# Mutating a minibinder against a phosphoadenosine phosphosulphate reductase domain

How can a small protein grip a surface where arginines and lysines sit among exposed aromatic rings? Charged groups need partners or water, while rings favor nonpolar cover. That was the problem posed by this phosphoadenosine phosphosulphate reductase domain-containing protein from Actinomycetes. All structures here were modeled, so every effect on binding is a prediction.

Target sequence: MTLHVIQFSGGIGSFCAALRVAELHGTNDMVLLIADTLVEDEDLWRFADDTSRYLGVPLTRVCDGRTPWEVFHHVRFLGNSRFAACTQYLKQIPCREWMESYADPADTVAYIGIENTKRDKARIPAIERNWAPWRVEFPLCAKGEPWLSKDELLDEARAVGIEPPRMYELGYSHNNCGGCCVKAGAGQWAHTLEVFPERFARAEAEEAALRERLGDVSILRQTRQKTTYNLPLSELRKQVSAQDQQALTI

Starting binder: MSFLSKELTEEQYNLLIMFVFNPDVLTDEEEGNILDFLSQVNKDKIIKFIDYVISSMMDDDDDDDDEDYDEKLDKIVSRVYERLEKFKKRKQ

Folding the sequences together gives this model.
Amino acid sequence: MTLHVIQFSGGIGSFCAALRVAELHGTNDMVLLIADTLVEDEDLWRFADDTSRYLGVPLTRVCDGRTPWEVFHHVRFLGNSRFAACTQYLKQIPCREWMESYADPADTVAYIGIENTKRDKARIPAIERNWAPWRVEFPLCAKGEPWLSKDELLDEARAVGIEPPRMYELGYSHNNCGGCCVKAGAGQWAHTLEVFPERFARAEAEEAALRERLGDVSILRQTRQKTTYNLPLSELRKQVSAQDQQALTI
Amino acid sequence: MSFLSKELTEEQYNLLIMFVFNPDVLTDEEEGNILDFLSQVNKDKIIKFIDYVISSMMDDDDDDDDEDYDEKLDKIVSRVYERLEKFKKRKQ
């Protein structure tokens, strides 16, 4: 008997991966495993519950108990678009600890919702090494799977009567950390400033606290004339305000 | 809590993060501790540790990073070895 564990992020990729696993293996030995980072958009939990109910599959929630900001203070490294220790501490470790307490690598397959693009597939070897000794599969990248646009993936949820997570409708390409994922670029952060100004302000204050402790660090960076500078969220706010001023007044 | 099948302690994992990405925040004692540790293991193990630290901080299913992973790893490993060689000379 093989246990099928979906690494369920609450995003559309992991949902579509769950559909493929259920179709191929049935749902009797299937689990949706989700890590709670404490900073997810509330609608993520509605989407997770709807997924669990539709598939008839248990939703297992694990939680380290810290926020990403607390992790950055713990490791003394502010996350950014390339690297964030919150992934390890808040997602990987709690999920791996649950799997180790519940299952055996010999009888278990983990599933990850990597989308079928050349860029995302390039990460598979590193993911496989990181997951050892656990077997990991990528249902959206399996042989014969087509490339599907974000809209087509979202339509798979609608086709089964499940409303996709609201973050996608609000203009986000990912359903992570309520629009405040440190791995997001300046464009998404500017969008968060517009759509969720209180969330932006909270992240701005958290970044400022880390900067007081760690020095010249920042979530974002900006390159001008071949020189790369740190771009704190407070400075991004100023840049957005200056652009708005020019559009309204000259 | 298990880091690389317990080949690394949590302290060593966190020190490696700081050593690789923000070494200026390390105290002299912390730098000495991570350099002592790394000087006791062979090159293949150092590469394995750095590969683990880097990959563990990348999201599994929604990371947008466009940098060549192997080139990034090679640069970081080279930097670690430069520091180890300076450290070994100081101990002589």
């Amino acid at each position: 008997m093989t246990l099928h564990v979906i690494q369920f992020s609450g995003g559309i990729g992991s949902f579509c991966a769950a559909l493929r696993v259920a179709e191929l293996h049935g749902t009797n030995d299937m689990v949706l495993l989700i890590a709670d980072t404490l900073v997810e958009d509330e609608d993520l939990w509605r989407f997770a519950d709807d997924t669990s109910r539709y598939l008839g599959v248990p939703l297992t929630r694990v939680c380290d108990g810290r926020t990403p900001w607390e992790v950055f203070h713990h490791v003394r490294f502010l996350g950014n678009s390339r690297f964030a220790a919150c992934t390890q501490y808040l997602k990987q470790i709690p999920c791996r600890e649950w799997m180790e307490s519940y299952a055996d690598p010999a009888d278990t397959v983990a599933y990850i919702g990597i989308e079928n693009t050349k860029r995302d597939k390039a990460r598979i070897p590193a993911i496989e090494r990181n997951w050892a000794p656990w077997r990991v599969e990528f249902p959206l990248c399996a042989k014969g799977e087509p490339w599907l646009s974000k809209d087509e993936l979202l339509d798979e949820a609608r086709a089964v009567g499940i409303e996709p997570p609201r973050m996608y409708e609000l203009g986000y390409s990912h359903n992570n950390c309520g629009g405040c994922c440190v791995k997001a670029g300046a464009g998404q952060w500017a969008h968060t400033l517009e759509v969720f100004p209180e969330r932006f302000a909270r992240a701005e204050a958290e970044e400022a606290a880390l900067r007081e402790r760690l020095g010249d660090v920042s979530i974002l960076r900006q390159t001008r004339q071949k020189t790369t500078y740190n771009l704190p969220l407070s400075e991004l706010r100023k840049q957005v305000s200056a652009q708005d001023q020019q559009a309204l007044t000259i | 809590m298990s880091f690389l099948s317990k080949e690394l302690t949590e302290e060593q994992y966190n020190l490696l993060i700081m050593f690789v990405f923000n070494p200026d925040v390390l105290t002299d004692e912390e730098e000495g501790n991570i350099l002592d540790f790394l000087s006791q293991v062979n090159k293949d193990k150092i590469i394995k540790f750095i590969d683990y630290v880097i990959s563990s901080m990348m999201d599994d299913d929604d990371d947008d990073d466009d940098e060549d992973y192997d080139e990034k790893l090679d640069k970081i490993v080279s930097r670690v070895y430069e520091r180890l060689e300076k450290f070994k000379k100081r101990k002589q």

Each candidate was built on the running best, initially the starting binder. Mutations always refer to the binder.

## 1. E67N/Y69F

Loop residue E67 formed a salt bridge with target R82, while Y69 in helix 4 grazed target A126 and R129. The candidate underperformed in silico. N67 merely rested against R82, F69 had no steady contact, and binder D59 lost its bridge to target K183. Weaker charge pairing may explain the drop.

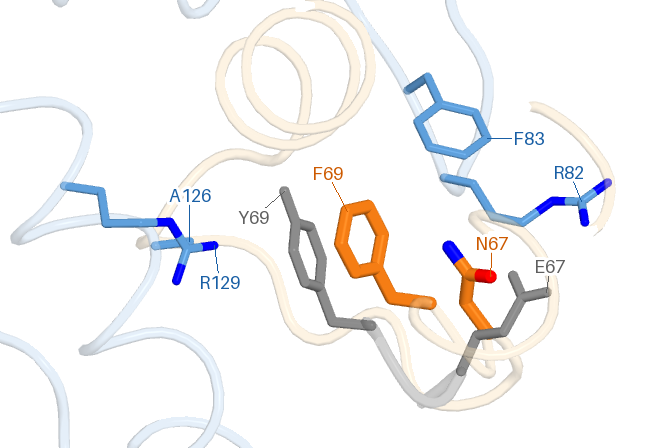
E67N/Y69F near target R82, F83, A126 and R129, with old side chains gray, new ones orange and target residues blue. In every panel, a dashed line is a polar contact in that particular model; some don't hold up in repeat predictions, and the text doesn't count them.

## 2. Y52W/D59E

Y52 in helix 3 hydrogen-bonded to target Q88. Loop residue D59 paired with target K183 and bonded to target R123 through backbone. The calculation strongly disfavored this combination. The pose shifted, W52 only brushed the target, and E59 kept K183 but lost R123. Either mutation could have been responsible.

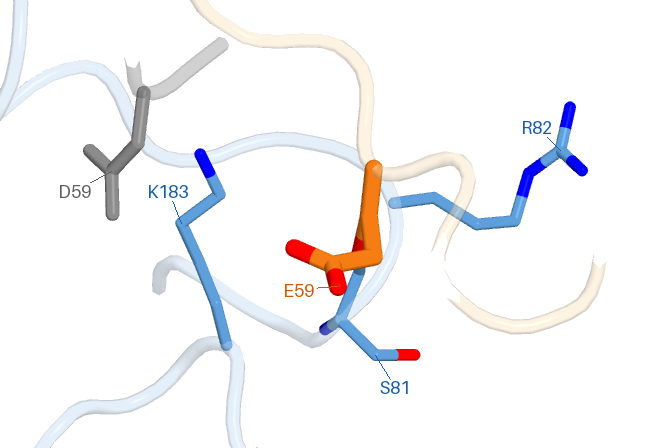
D59E near target S81, R82 and K183, with the old binder overlaid on the new pose.

## 3. D59E/E67A

D59 and E67 held salt bridges to target K183 and R82, respectively. This candidate ranked lower. The longer E59 retained its bridge and reached target S81 and R82, but again lost R123, while A67 made no steady contact. Removing the charge opposite R82 plausibly contributed.

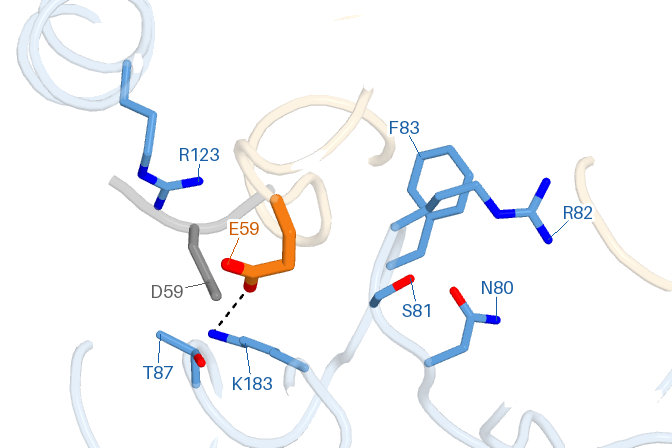
D59E near target R82, R123 and K183, with the old binder overlaid on the new pose.

## 4. D51W/D59H

D51 in helix 3 paired with target R129, and D59 with target K183. The predicted effect was strongly negative. No reliable pose emerged, though giving up two carboxylates facing basic residues is a reasonable suspect.

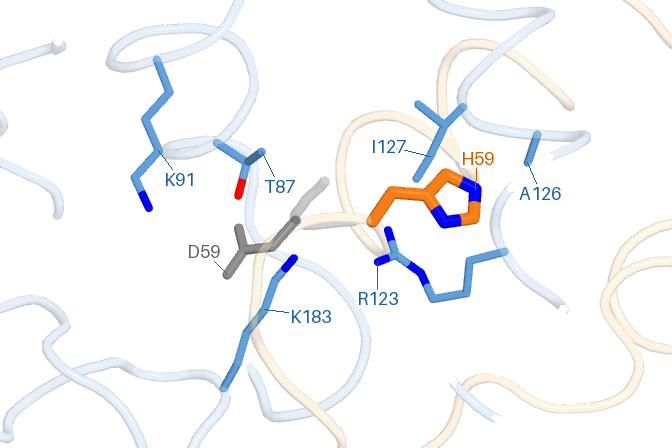
D59H near target K91, R123 and K183, with the variant overlaid on the earlier pose.

## 5. S55D/D59E

S55 in helix 3 lightly touched target A126 and N130, while D59 engaged target R123 and K183. The result was a much poorer predicted binder. Its placement was too uncertain to read contacts from, so the cause remained unclear.

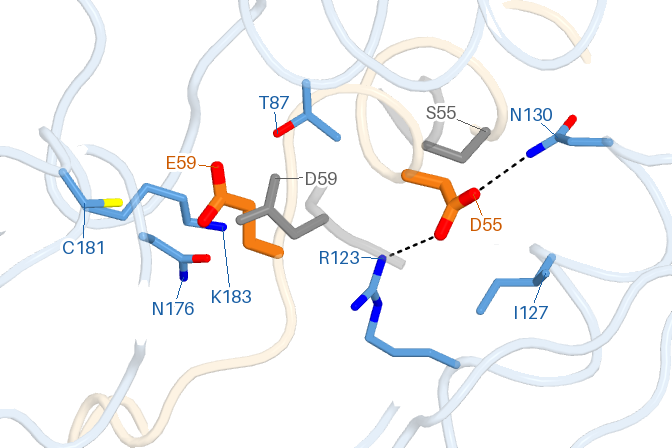
S55D/D59E with target R123, I127, N130 and K183.

## 6. Y13F/D63V

Y13 in helix 1 lay against target Q88 and Y89, and loop residue D63 skimmed target S81 and R82. The ranking was essentially unchanged, so the running best stayed. F13 kept both contacts, and V63 met target H174 and K183 in a shifted pose. The tyrosine hydroxyl seemed dispensable, although opposing effects could have canceled.

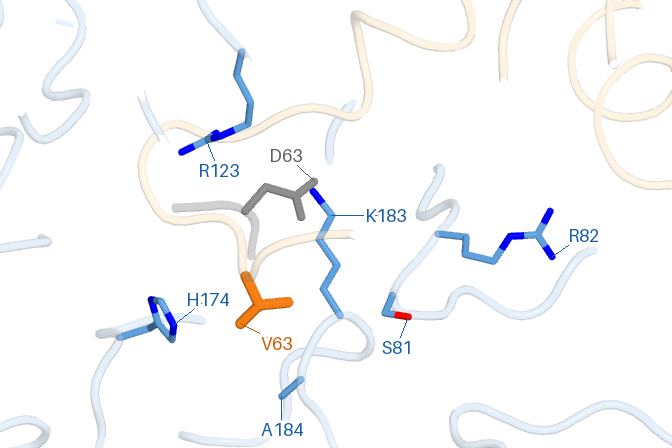
D63V with target S81, R82, H174 and K183.

## 7. E30S/D51Y

E30 in helix 2 formed a salt bridge with target R76, as D51 did with target R129. This pair underperformed badly in silico. The model could not place the binder confidently, perhaps because neither replacement could balance an arginine's charge.

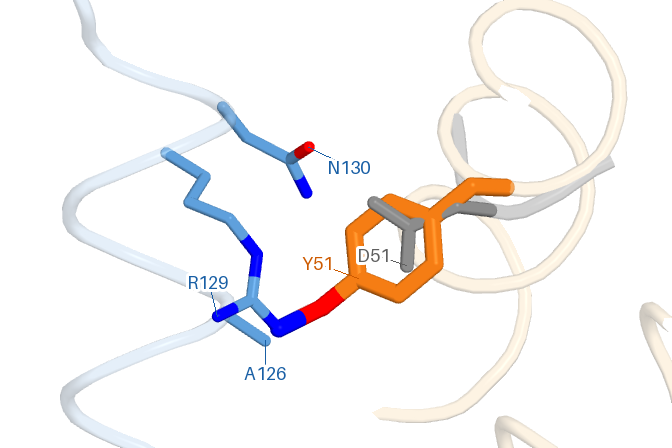
D51Y with target A126, R129 and N130.

## 8. E10I

E10 in helix 1 hydrogen-bonded to target H74 and Y89 and leaned on the latter. The mutant ranked far lower. I10 hardly reached Y89, and binder M1 and F3 also lost contact with that ring. Isoleucine's side chain cannot hydrogen-bond, so the carboxylate had probably anchored this end of the binder.

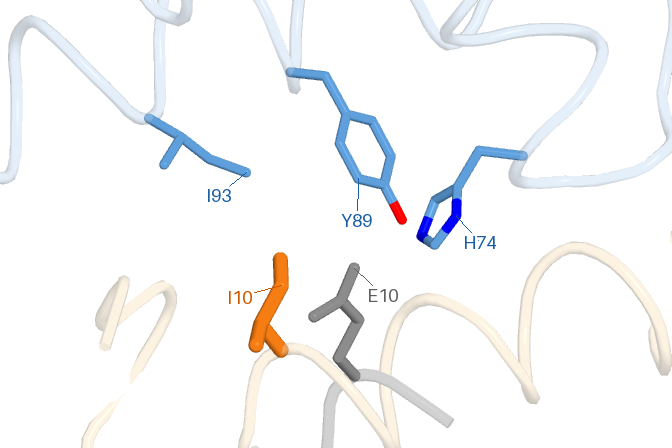
E10I with target H74, Y89 and I93.

## 9. S55Q

S55 had only a glancing contact with target A126 and N130. Glutamine was disfavored by the calculation. Q55 packed against both, and binder D59 gained a bridge to target K91, while binder M1 left target Y89. These contacts do not readily explain the decline.

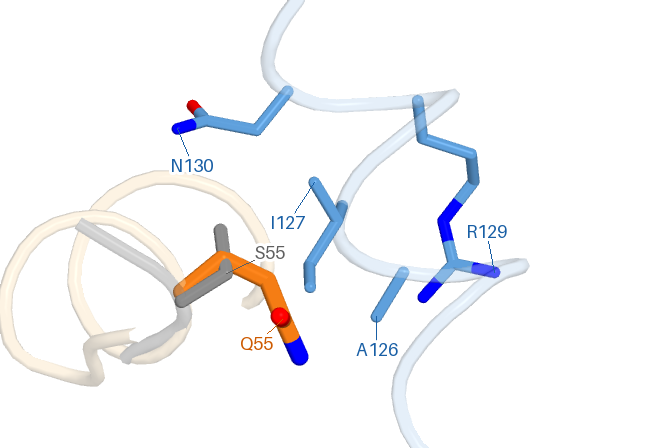
S55Q with target A126, I127, R129 and N130.

## 10. Y13N

The Y13 ring rested on target Q88 and Y89. The mutant outperformed the running best in silico and replaced it. N13 hydrogen-bonded to Q88, and binder S56 gained a backbone bond to that residue while binder Y52 lost its bond there. Binder L4 also replaced M1 against target I93. A small amide may suit Q88 better than either aromatic ring did.

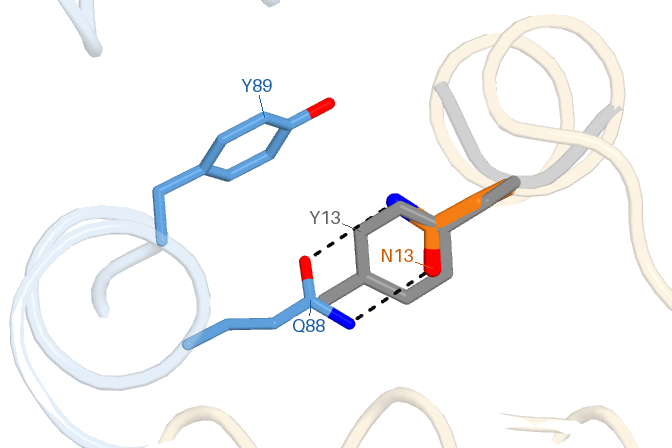
Y13N with target Q88 and Y89.

## 11. M57V/D65A

M57 in helix 3 nestled against target F77, F83, A84 and A85, and loop residue D65 bonded to target R119 through backbone. The predicted effect was sharply negative. The pose moved, V57 lost F77 and a backbone bond to target K183, and A65 had no steady partner. Valine was possibly too short for this nonpolar patch, but its effect was not isolated.

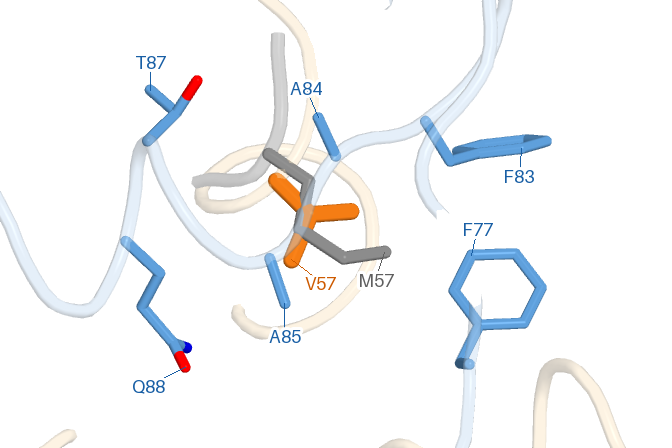
M57V with target F77, F83, A84, A85 and Q88.

## 12. M58W

Loop residue M58 touched target F83 and R123. Tryptophan gave a poorer predicted binder. W58 kept F83 but traded R123 for target R82, suggesting that flexible methionine fitted this space better than a broad, rigid ring.

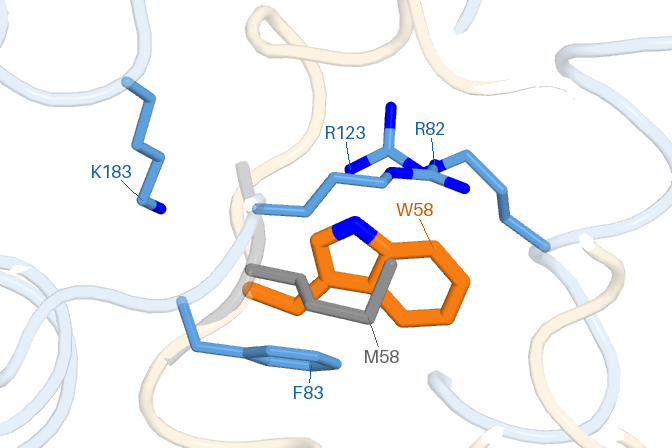
M58W with target R82, F83, R123 and K183.

## 13. E30V/S56H

E30 paired with target R76, while S56 in helix 3 packed against and hydrogen-bonded to target Q88. The calculation heavily disfavored the pair. No trustworthy pose resulted. A lost salt bridge or crowding at Q88 might account for that.

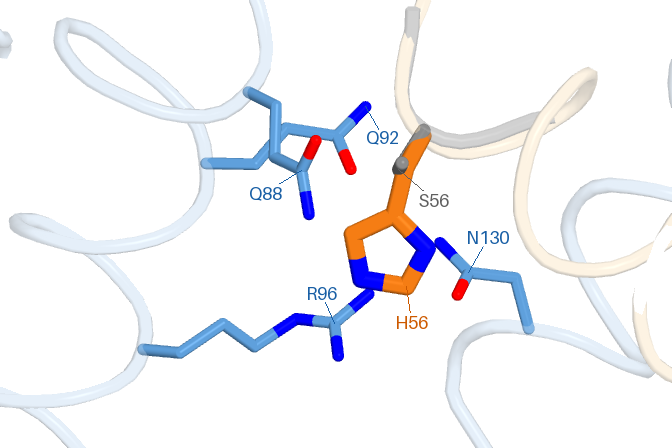
S56H with target Q88, Q92, R96 and N130.

## 14. M18D

M18 in helix 1 lay against target R76. The candidate ranked much lower. No dependable pose was found, despite the apparent charge match. Methionine may have covered the arginine's nonpolar stem, which a short, charged aspartate would do poorly.

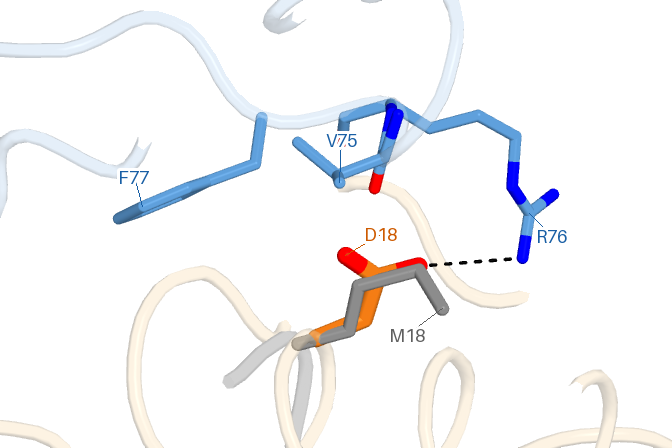
M18D with target V75, R76 and F77.

## 15. S55F/K72I

S55 now packed against target N130. K72 in helix 4 touched target R82 and F83, putting two positive charges close together. This candidate was a better predicted binder and became the running best. F55 spread across target A126, I127, N130 and W131, while I72 kept both contacts without the repulsion. A ring may suit this partly nonpolar patch better than the polar residues tried, but the credit cannot be divided between the mutations.

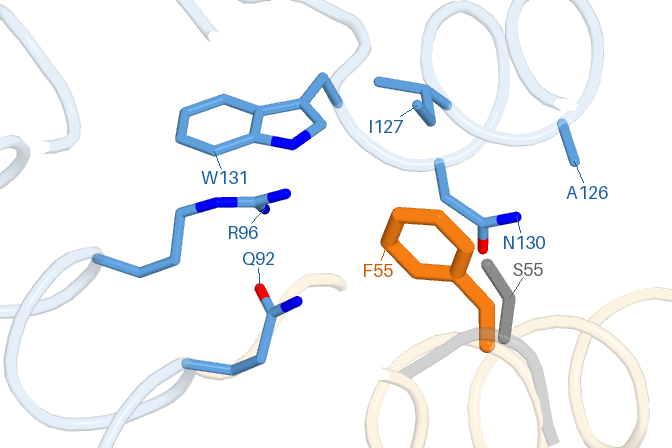
S55F with target A126, I127, N130 and W131.

## What this target wants from a binder

The best design overall carried Y13N/S55F/K72I. It ranked far above the start and had a confidently modeled interface.

Final binder: MSFLSKELTEEQNNLLIMFVFNPDVLTDEEEGNILDFLSQVNKDKIIKFIDYVIFSMMDDDDDDDDEDYDEILDKIVSRVYERLEKFKKRKQ

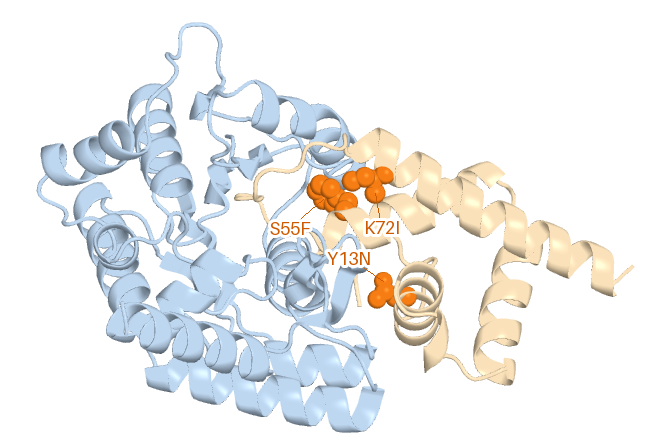
The final complex, with the target pale blue, the binder pale orange and mutated side chains as orange spheres.

The predictions favored small polar binder residues facing target Q88 (N13, S56) and a hydrogen-bonding carboxylate, E10, facing target H74 and Y89. They also favored acids opposite basic residues: binder E30 at target R76, D51 at R129, and D59 at K91 and K183, although those three were only tested in double mutants.

Nonpolar binder side chains supplied the rest: M18 against target V75 and R76, M57 and M58 around target F83, and, as a pair, F55 by target I127 and W131 with I72 by target R82 and F83.

The calculations argued against removing those acids, lengthening D59, shortening M57, enlarging M58 or leaving a positive charge beside target R82. Nor did they favor an acid beside every arginine, as M18D showed.